Reading mutations at a nanobody interface

The target is a type II secretion system protein E domain-containing protein from Lysinibacillus, possibly just one domain of it: MQNFETVVEKKCEQLLLKAYHFGASDLLLVPESVRYRIYFRKYDKLLQAGELPNELAERMISFYKFLAALDISERRKPQSGSFQKAMEQDQYAFRVSTLPSVFFKESLIIL

The starting binder is a nanobody (VHH): QVQLVESGGGLVQAGGSLRLSCTASGRENESFHDAWFRQAPGKERDRVSAIPHHGIAIWYHDSVKGRFTISRDNAKNTVYLQMNSLKPEDTAVYYCAALIMFWDAKHDWYYYWGQGTQVTVSS

Predicted structure:
């Protein structure tokens, strides 16, 4: 199964798992001109953890906003919400925050 | 085009139960993320529950946790909201919604909405 929505959903889950296993306190998706940067925060340090093409990153952000009950179309105001997901044997709460950026792009922070 | 039709609303006494159904037509086997919203008079439409296509994180508003259960039957193209232990505060028009994310950059995402079904909970 290779439709685009399935790819986005799986990548979102994989990214959460990577941040969780890294022991990150925060996962950040931050827009740049030609890509998004992925950061993990650990012990008050931001560590670059990868990058994503703009199209994929924007779809992933929309999906995280859907999970957290945020307004997907609203890109000009900060938003905050949460969702729970089973991580291994436990339920884990994730807080999702969005911050507006230039050209209707957003930074996303997951705690 | 995709159409969503809700059913199962009605009048019920506090403490009672209702099951809402939302049947989709117009696009078979599409990958939709489904949700229920409600709107009480004079209030904004709020999300009650959501179930992603692959079910990775079912969501409930805090006000309904433990009382409402969302589920999906893919064979019938139907999403359900089982509402137990109903309270007068649950009185609202309930809408089902289906989110589709388009696969090209020009088309981002879109919610399809049903017409709504009234749920009234008397004390």
């Amino acid at each position: 199964m290779q439709n685009f929505e399935t790819v986005v959903e799986k990548k979102c889950e994989q990214l959460l798992l990577k941040a969780y296993h890294f022991g990150a306190s925060d996962l950040l998706l931050v827009p740049e001109s030609v890509r998004y940067r992925i950061y993990f925060r650990k012990y008050d340090k931001l560590l670059q953890a990868g990058e994503l093409p703009n199209e994929l990153a924007e779809r992933m952000i929309s999906f995280y906003k859907f999970l957290a009950a945020l307004d997907i179309s609203e890109r000009r105001k900060p938003q905050s919400g949460s969702f729970q997901k089973a991580m291994e044997q436990d339920q884990y709460a994730f807080r999702v925050s969005t911050l507006p950026s230039v050209f209707f792009k957003e930074s996303l922070i997951i705690l | 085009q995709v159409q969503l039709v809700e059913s199962g609303g009605g009048l019920v006494q506090a403490g009672g139960s209702l099951r809402l159904s939302c049947t989709a037509s117009g696009r078979e086997n599409e990958s939709f993320h489904d949700a229920w919203f409600r709107q009480a008079p004079g209030k904004e439409r709020d999300r009650v529950s959501a179930i992603p296509h692959h079910g990775i994180a079912i969501w409930y508003h805090d006000s309904v946790k433990g009382r409402f259960t969302i589920s999906r039957d893919n064979a019938k193209n139907t999403v359900y909201l089982q509402m137990n232990s109903l309270k007068p505060e649950d009185t609202a028009v309930y809408y089902c919604a289906a989110l589709i994310m388009f696969w090209d950059a020009k088309h981002d995402w879109y919610y399809y909405w049903g017409q709504g079904t009234q749920v009234t909970v008397s004390s």

The site includes a helix bearing target Glu5, Thr6 and Glu9, a hydrophobic patch around Phe63, Phe66 and Leu67, and a strand running from Ser82 to Lys85. The nanobody meets it with all three CDR loops and framework Arg47. Residues are numbered sequentially along each chain, with no antibody scheme applied.

Every structure and binding effect here is computed, not measured. Each variant is made from, and compared with, the parent, meaning the best design so far.

1. What follows from leucine in place of Trp59, in CDR2? Result: The mutation is predicted to destabilize the complex, and the parent stays. Trp59 rests against target Ala69 and Phe83 and hydrogen-bonds to the backbone of Ser82. The variant cannot be placed reliably, but leucine has neither the broad ring nor its NH donor, so it probably cannot fill either role.

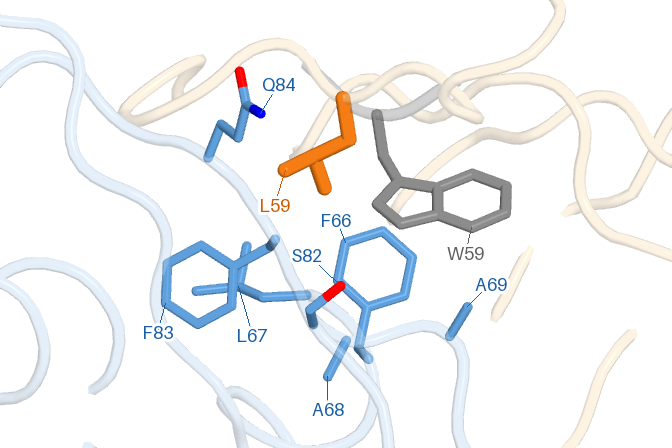
Leucine in place of Trp59 near target Ala69, Ser82 and Phe83, with the old side chain gray, the new one orange and the target's residues blue. Only one of the repeated predictions is pictured each time, with dashes for its possible hydrogen bonds; the description keeps to bonds found in a majority of the models.

2. How does asparagine in place of His54, in CDR2, fare? Result: It is predicted to be tolerated, with no real gain, so it is not adopted. His54 touches and hydrogen-bonds to target Thr6 and Glu9, the latter through its backbone. Asn54 merely touches Glu9, but neighboring binder His53 gains a hydrogen bond to that glutamate, which may offset the loss.

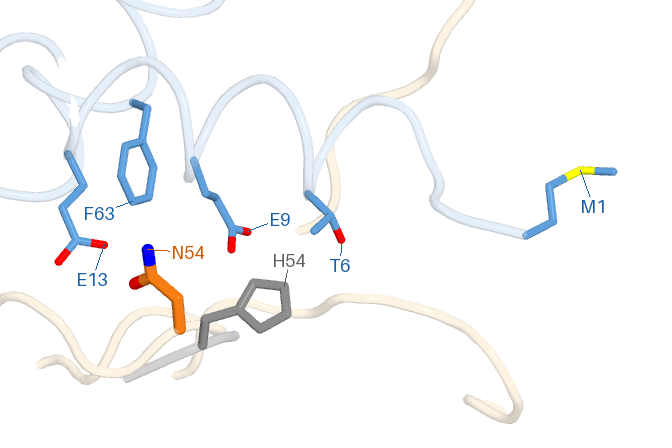
Asparagine in place of His54, with target Thr6, Glu9 and Glu13.

3. What is the effect of isoleucine in place of Leu99, in CDR3? Result: This is predicted to stabilize the complex greatly, and the variant becomes the parent. Both isomers lie against target Phe66. The differences appear in CDR2, where Pro52 and His53 gain contact with target Glu9 and His54 reaches Lys10, while some contacts with Phe66 and Thr6 lapse. Branching closer to the backbone may reseat the loops, though the contacts alone do not explain so large a gain.

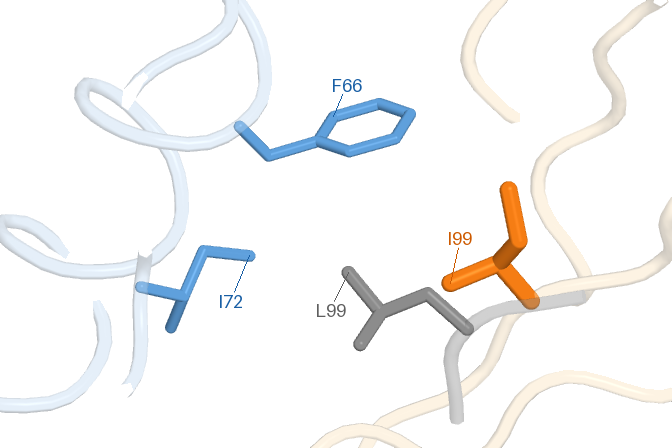
Isoleucine in place of Leu99, with target Phe66 and Ile72.

4. What happens with phenylalanine in place of Ala57, in CDR2? Result: The change is predicted to be damaging and is dropped. Ala57 touches target Phe83, whereas the ring also reaches Glu9, Cys12, Glu13, Leu16, Phe63, Leu67 and Lys85. Meanwhile, binder Ile56 loses its contact with target Phe63 and its backbone hydrogen bond to Lys85. The ring may be wedging into too small a space and displacing its neighbor.

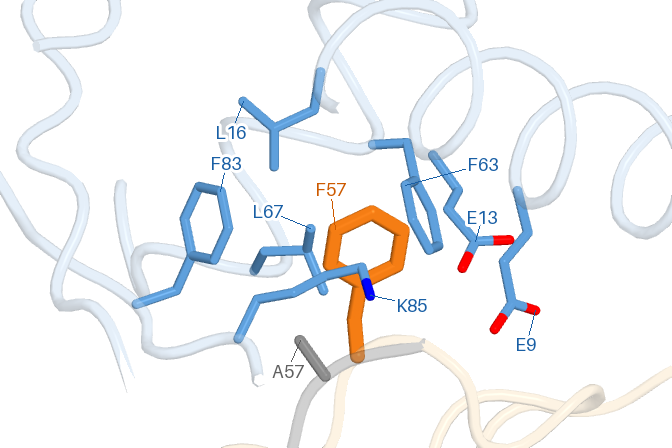
Phenylalanine in place of Ala57, among target Leu16, Phe63, Leu67, Phe83 and Lys85.

5. What does leucine in place of Met101, in CDR3, do? Result: Predicted stability is essentially unchanged, and the parent is kept. In this parent, Met101 lies against target Arg59. Leu101 instead meets Phe63 and Phe66, and its backbone hydrogen-bonds to Glu5. Those rings suit an aliphatic side chain, but binder Trp109 loses its hold on target Ser62, so gains and losses may cancel.

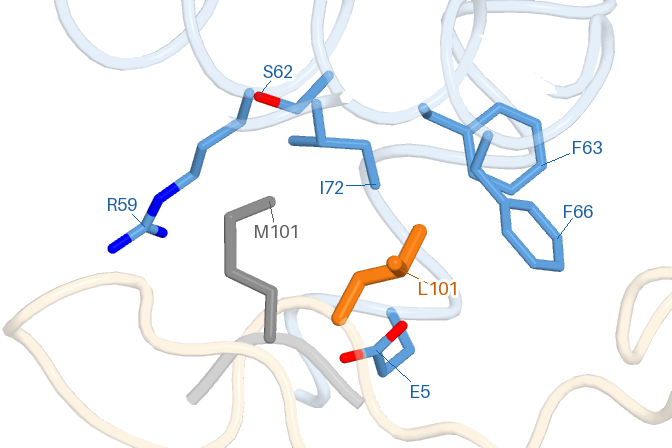
Leucine in place of Met101, with target Glu5, Arg59, Phe63 and Phe66.

6. How does CDR1 respond to tryptophan in place of Ser31 together with asparagine in place of His33? Result: The pair is predicted to be severely damaging, and neither mutation is kept. In the parent, Ser31 hydrogen-bonds to target Asn3 and Thr6, while His33 hydrogen-bonds to Glu5 and leans on Phe63 and Phe66. No dependable arrangement emerges for the variant. Added bulk at 31 or the lost ring at 33 could each be responsible.

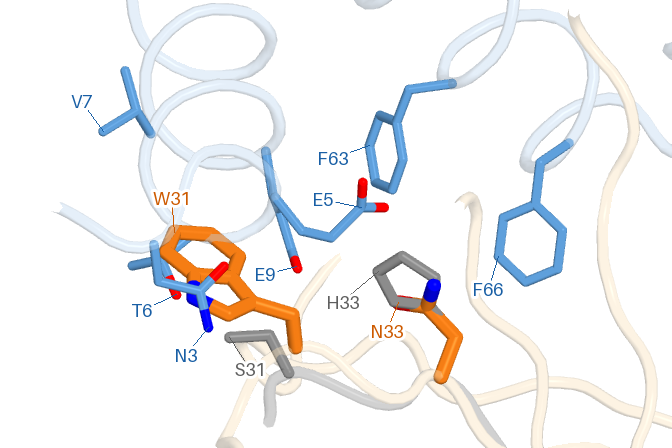
Tryptophan in place of Ser31 and asparagine in place of His33, laid onto the parent's pose near target Asn3, Glu5, Thr6 and Phe66.

7. What about tyrosine in place of His33, alone? Result: Strong destabilization is predicted, so the parent stands. The model is too uncertain to show new contacts. Histidine offers a compact ring to target Phe63 and Phe66 along with a hydrogen bond to Glu5. Tyrosine is also aromatic, but it is longer and its polar group lies farther out, so it probably cannot satisfy both surfaces.

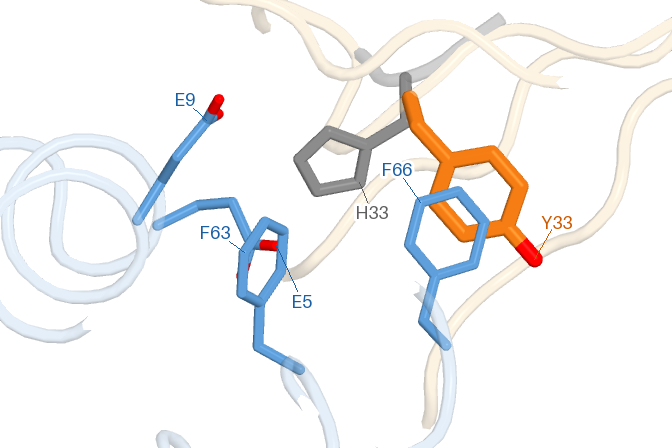
Tyrosine in place of His33, laid onto the parent's pose beside target Glu5, Phe63 and Phe66.

8. What comes of serine in place of Pro52, in CDR2? Result: The complex is predicted to be much less stable, and the mutation is discarded. Pro52 nestles against target Glu9 and Phe63, whereas the variant has no trustworthy binding geometry. Serine removes a nonpolar ring and frees the backbone, which may loosen the loop that addresses Glu9.

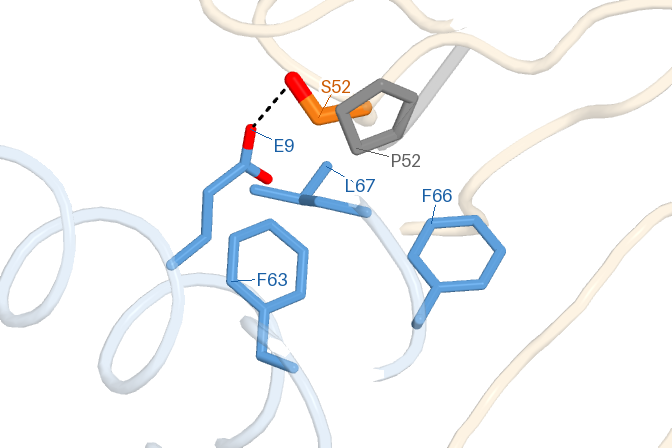
Serine in place of Pro52, with target Glu9, Phe63, Phe66 and Leu67.

9. What follows from aspartate in place of Gly55, in CDR2, with valine in place of Ile99, in CDR3? Result: Together they are predicted to be highly damaging, and the parent remains. The Gly55 backbone hydrogen-bonds to target Glu9, and Ile99 touches Phe66; where their replacements sit is unresolved. Aspartate could be repelled by Glu9 or strain the turn, and valine could be too short, but their effects cannot be separated.

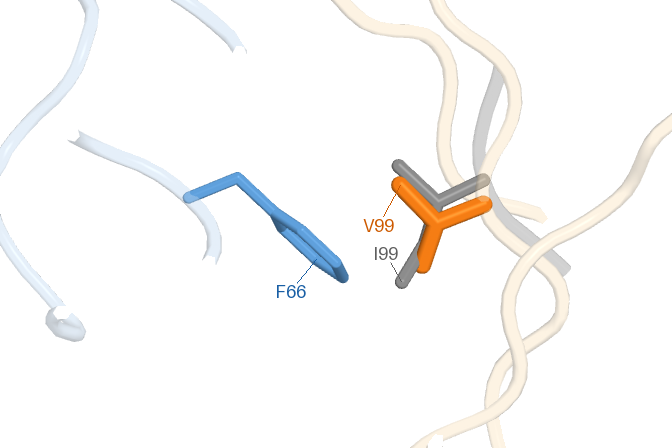
Valine in place of Ile99, beside target Phe66.

10. How does lysine in place of Ser31 fare? Result: It is predicted to destabilize the complex sharply and is not retained. Ser31 hydrogen-bonds to target Asn3 and Thr6, and the variant yields no convincing placement. A positive charge might seem suited to nearby target Glu5, but this spot may lack room for a long side chain.

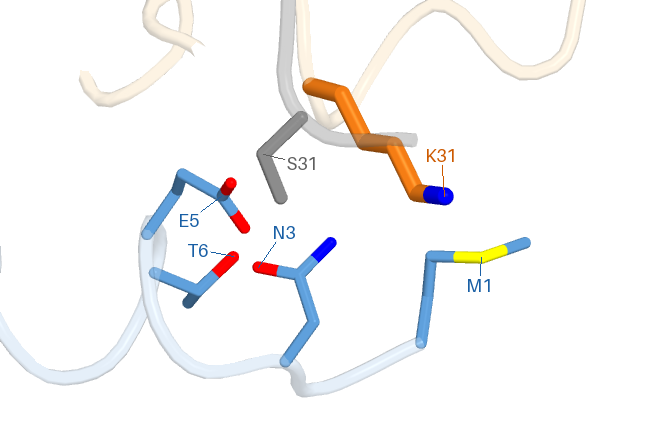
Lysine in place of Ser31, near target Asn3, Glu5 and Thr6.

11. What is the effect of threonine in place of Ile58, in CDR2? Result: The mutation is predicted to be advantageous and joins Ile99 in the new parent. Ile58 only grazes target Gln84, whereas Thr58 forms a backbone-to-backbone hydrogen bond with it. Threonine keeps the branched shape that favors an extended chain while being smaller and more polar, which may let it settle against the target strand. The gain comes despite losses elsewhere, including the contact between binder Trp59 and target Phe83.

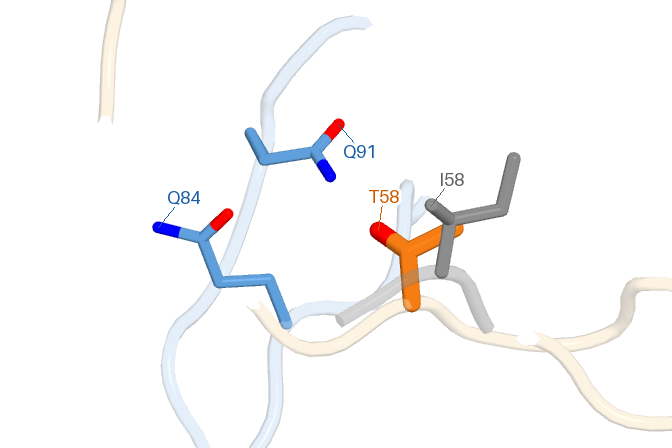
Threonine in place of Ile58, with target Gln84 and Gln91.

12. What happens with serine in place of His54 plus leucine in place of Met101? Result: This combination is predicted to destabilize the complex, so it is set aside. Ser54 hydrogen-bonds to target Glu9 but gives up histidine's contacts with Thr6 and Lys10, and binder His53 and Gly55 lose their backbone bonds to Glu9. Leu101 moves from methionine's place by target Arg59 and Ser62 to Glu5, Phe63 and Phe66. Since leucine alone is neutral in an earlier parent, serine is the likelier cause, though it is not tested alone.

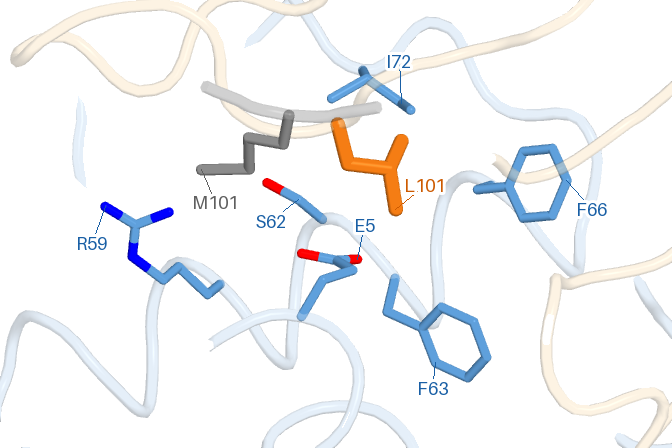
Leucine in place of Met101 in the Ser54 variant, with target Glu5, Arg59, Ser62, Phe63 and Phe66.

13. And aspartate in place of Ser31 plus leucine in place of Met101? Result: The pair is predicted to stabilize the complex, and both mutations pass into the new parent. Asp31 touches target Thr6 without serine's hydrogen bond. Leu101 again trades target Arg59 and Ser62 for Phe63 and Phe66, with a backbone bond to Glu5, and the backbone of binder Ile56 gains a bond to target Glu9. Better hydrophobic contact may contribute, but leucine's earlier neutrality leaves the credit unassigned.

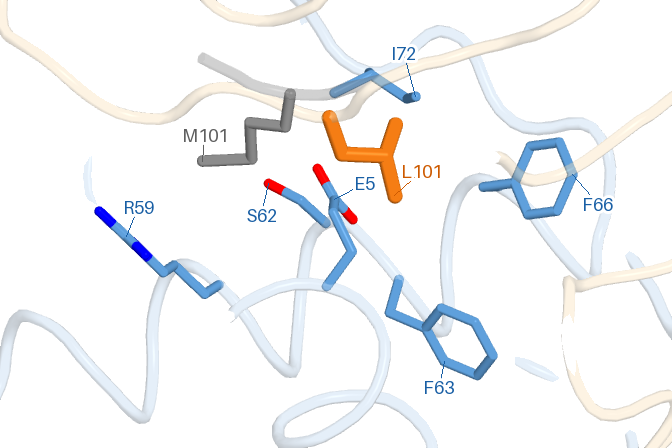
Leucine in place of Met101 in the Asp31 variant, with target Glu5, Arg59, Ser62, Phe63 and Phe66.

14. What comes of isoleucine in place of His33 with serine in place of His54? Result: A large loss of stability is predicted, and both histidines stay. His33 spans target Glu5, Glu9, Phe63 and Phe66, while His54 lies along Thr6, Glu9 and Lys10. The variant's position is uncertain. Isoleucine's side chain cannot hydrogen-bond to Glu5 and serine covers less of the helix, so either may contribute.

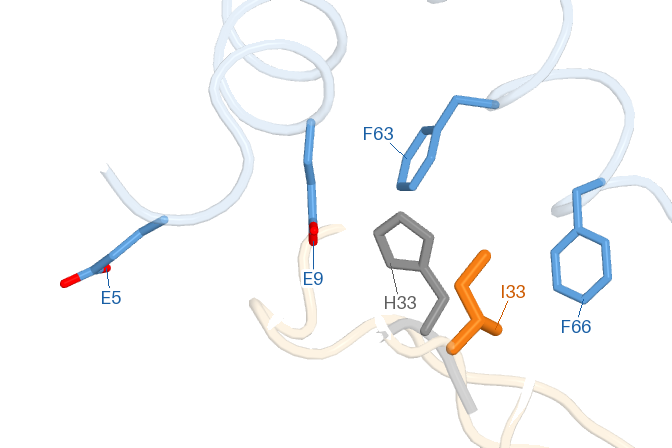
Isoleucine in place of His33, with target Glu5, Glu9, Phe63 and Phe66.

15. How does CDR2 respond to isoleucine in place of His53 with phenylalanine in place of Ala57? Result: The two are predicted to be damaging, leaving the parent unchanged. Ile53 still touches target Thr6 but lacks histidine's backbone bond to Glu9. Phe57 extends beyond alanine's partners, target Leu67 and Phe83, toward Cys12 and Leu16. Binder His33, Ala50 and Ile56 lose contact with target Glu9, Phe66 and Phe63, respectively, which again suggests crowding.

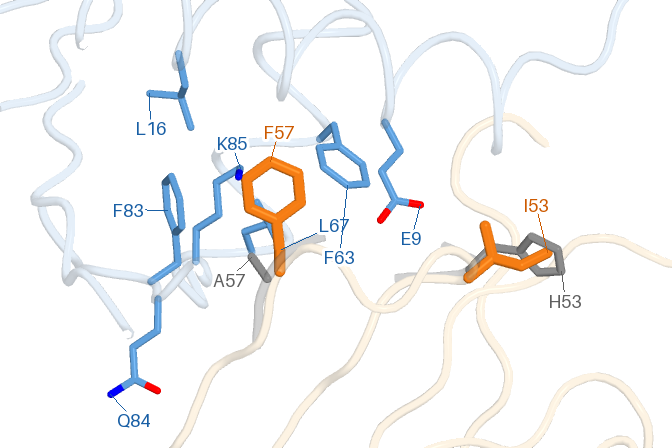
Isoleucine in place of His53 and phenylalanine in place of Ala57, with target Glu9, Leu16, Phe63, Leu67 and Phe83.

16. What does phenylalanine in place of Ala57 do alone in this parent? Result: It is predicted to destabilize the complex severely and is rejected. The ring occupies the same space, and binder His33, Ala50 and Ile56 suffer the same losses, so these do not require Ile53. If anything, Ile53 seems to soften the penalty, for reasons the contacts leave unclear. A side chain that touches more of the target can still give a poorer predicted fit.

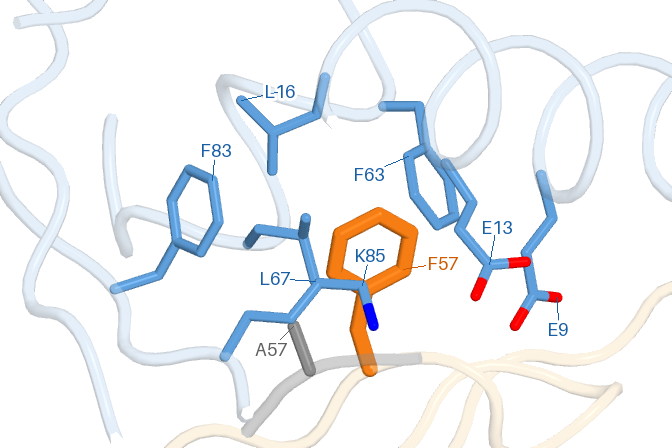
Phenylalanine in place of Ala57, among target Glu9, Glu13, Leu16, Phe63, Leu67 and Phe83.

The best design overall is variant 13, carrying Asp31, Thr58, Ile99 and Leu101. Its interface is modelled with confidence, and its complex is predicted to be far more stable than the starting one: QVQLVESGGGLVQAGGSLRLSCTASGRENEDFHDAWFRQAPGKERDRVSAIPHHGIATWYHDSVKGRFTISRDNAKNTVYLQMNSLKPEDTAVYYCAAIILFWDAKHDWYYYWGQGTQVTVSS

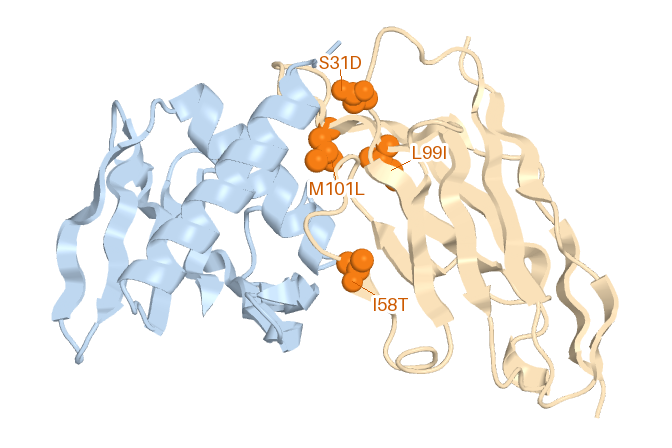
The whole final complex, with the target pale blue, the binder pale orange and the side chains that differ from the start as orange spheres.

What does this target want from a binder? At target Phe63 and Phe66, the predictions favor closely fitting side chains: isoleucine at binder position 99, proline at 52, and histidine at 33, which also hydrogen-bonds to target Glu5. Position 101 accepts methionine or leucine.

Around target Glu9, they favor a CDR2 turn that offers backbone hydrogen bonds from residues 53 to 56, with histidine, or possibly asparagine, at 54. Along the target strand, they favor a small alanine at binder position 57, threonine at 58 for backbone pairing with Gln84, and tryptophan at 59 to bond with Ser82. Beside target Thr6, binder position 31 does best with a short polar side chain, serine or, in company with Leu101, aspartate.

The predictions argue against long or bulky side chains at 31, phenylalanine at 57, and replacing His33, Pro52 or Trp59. Ser54, Asp55 and Val99 also warrant caution, although each appears only alongside another mutation.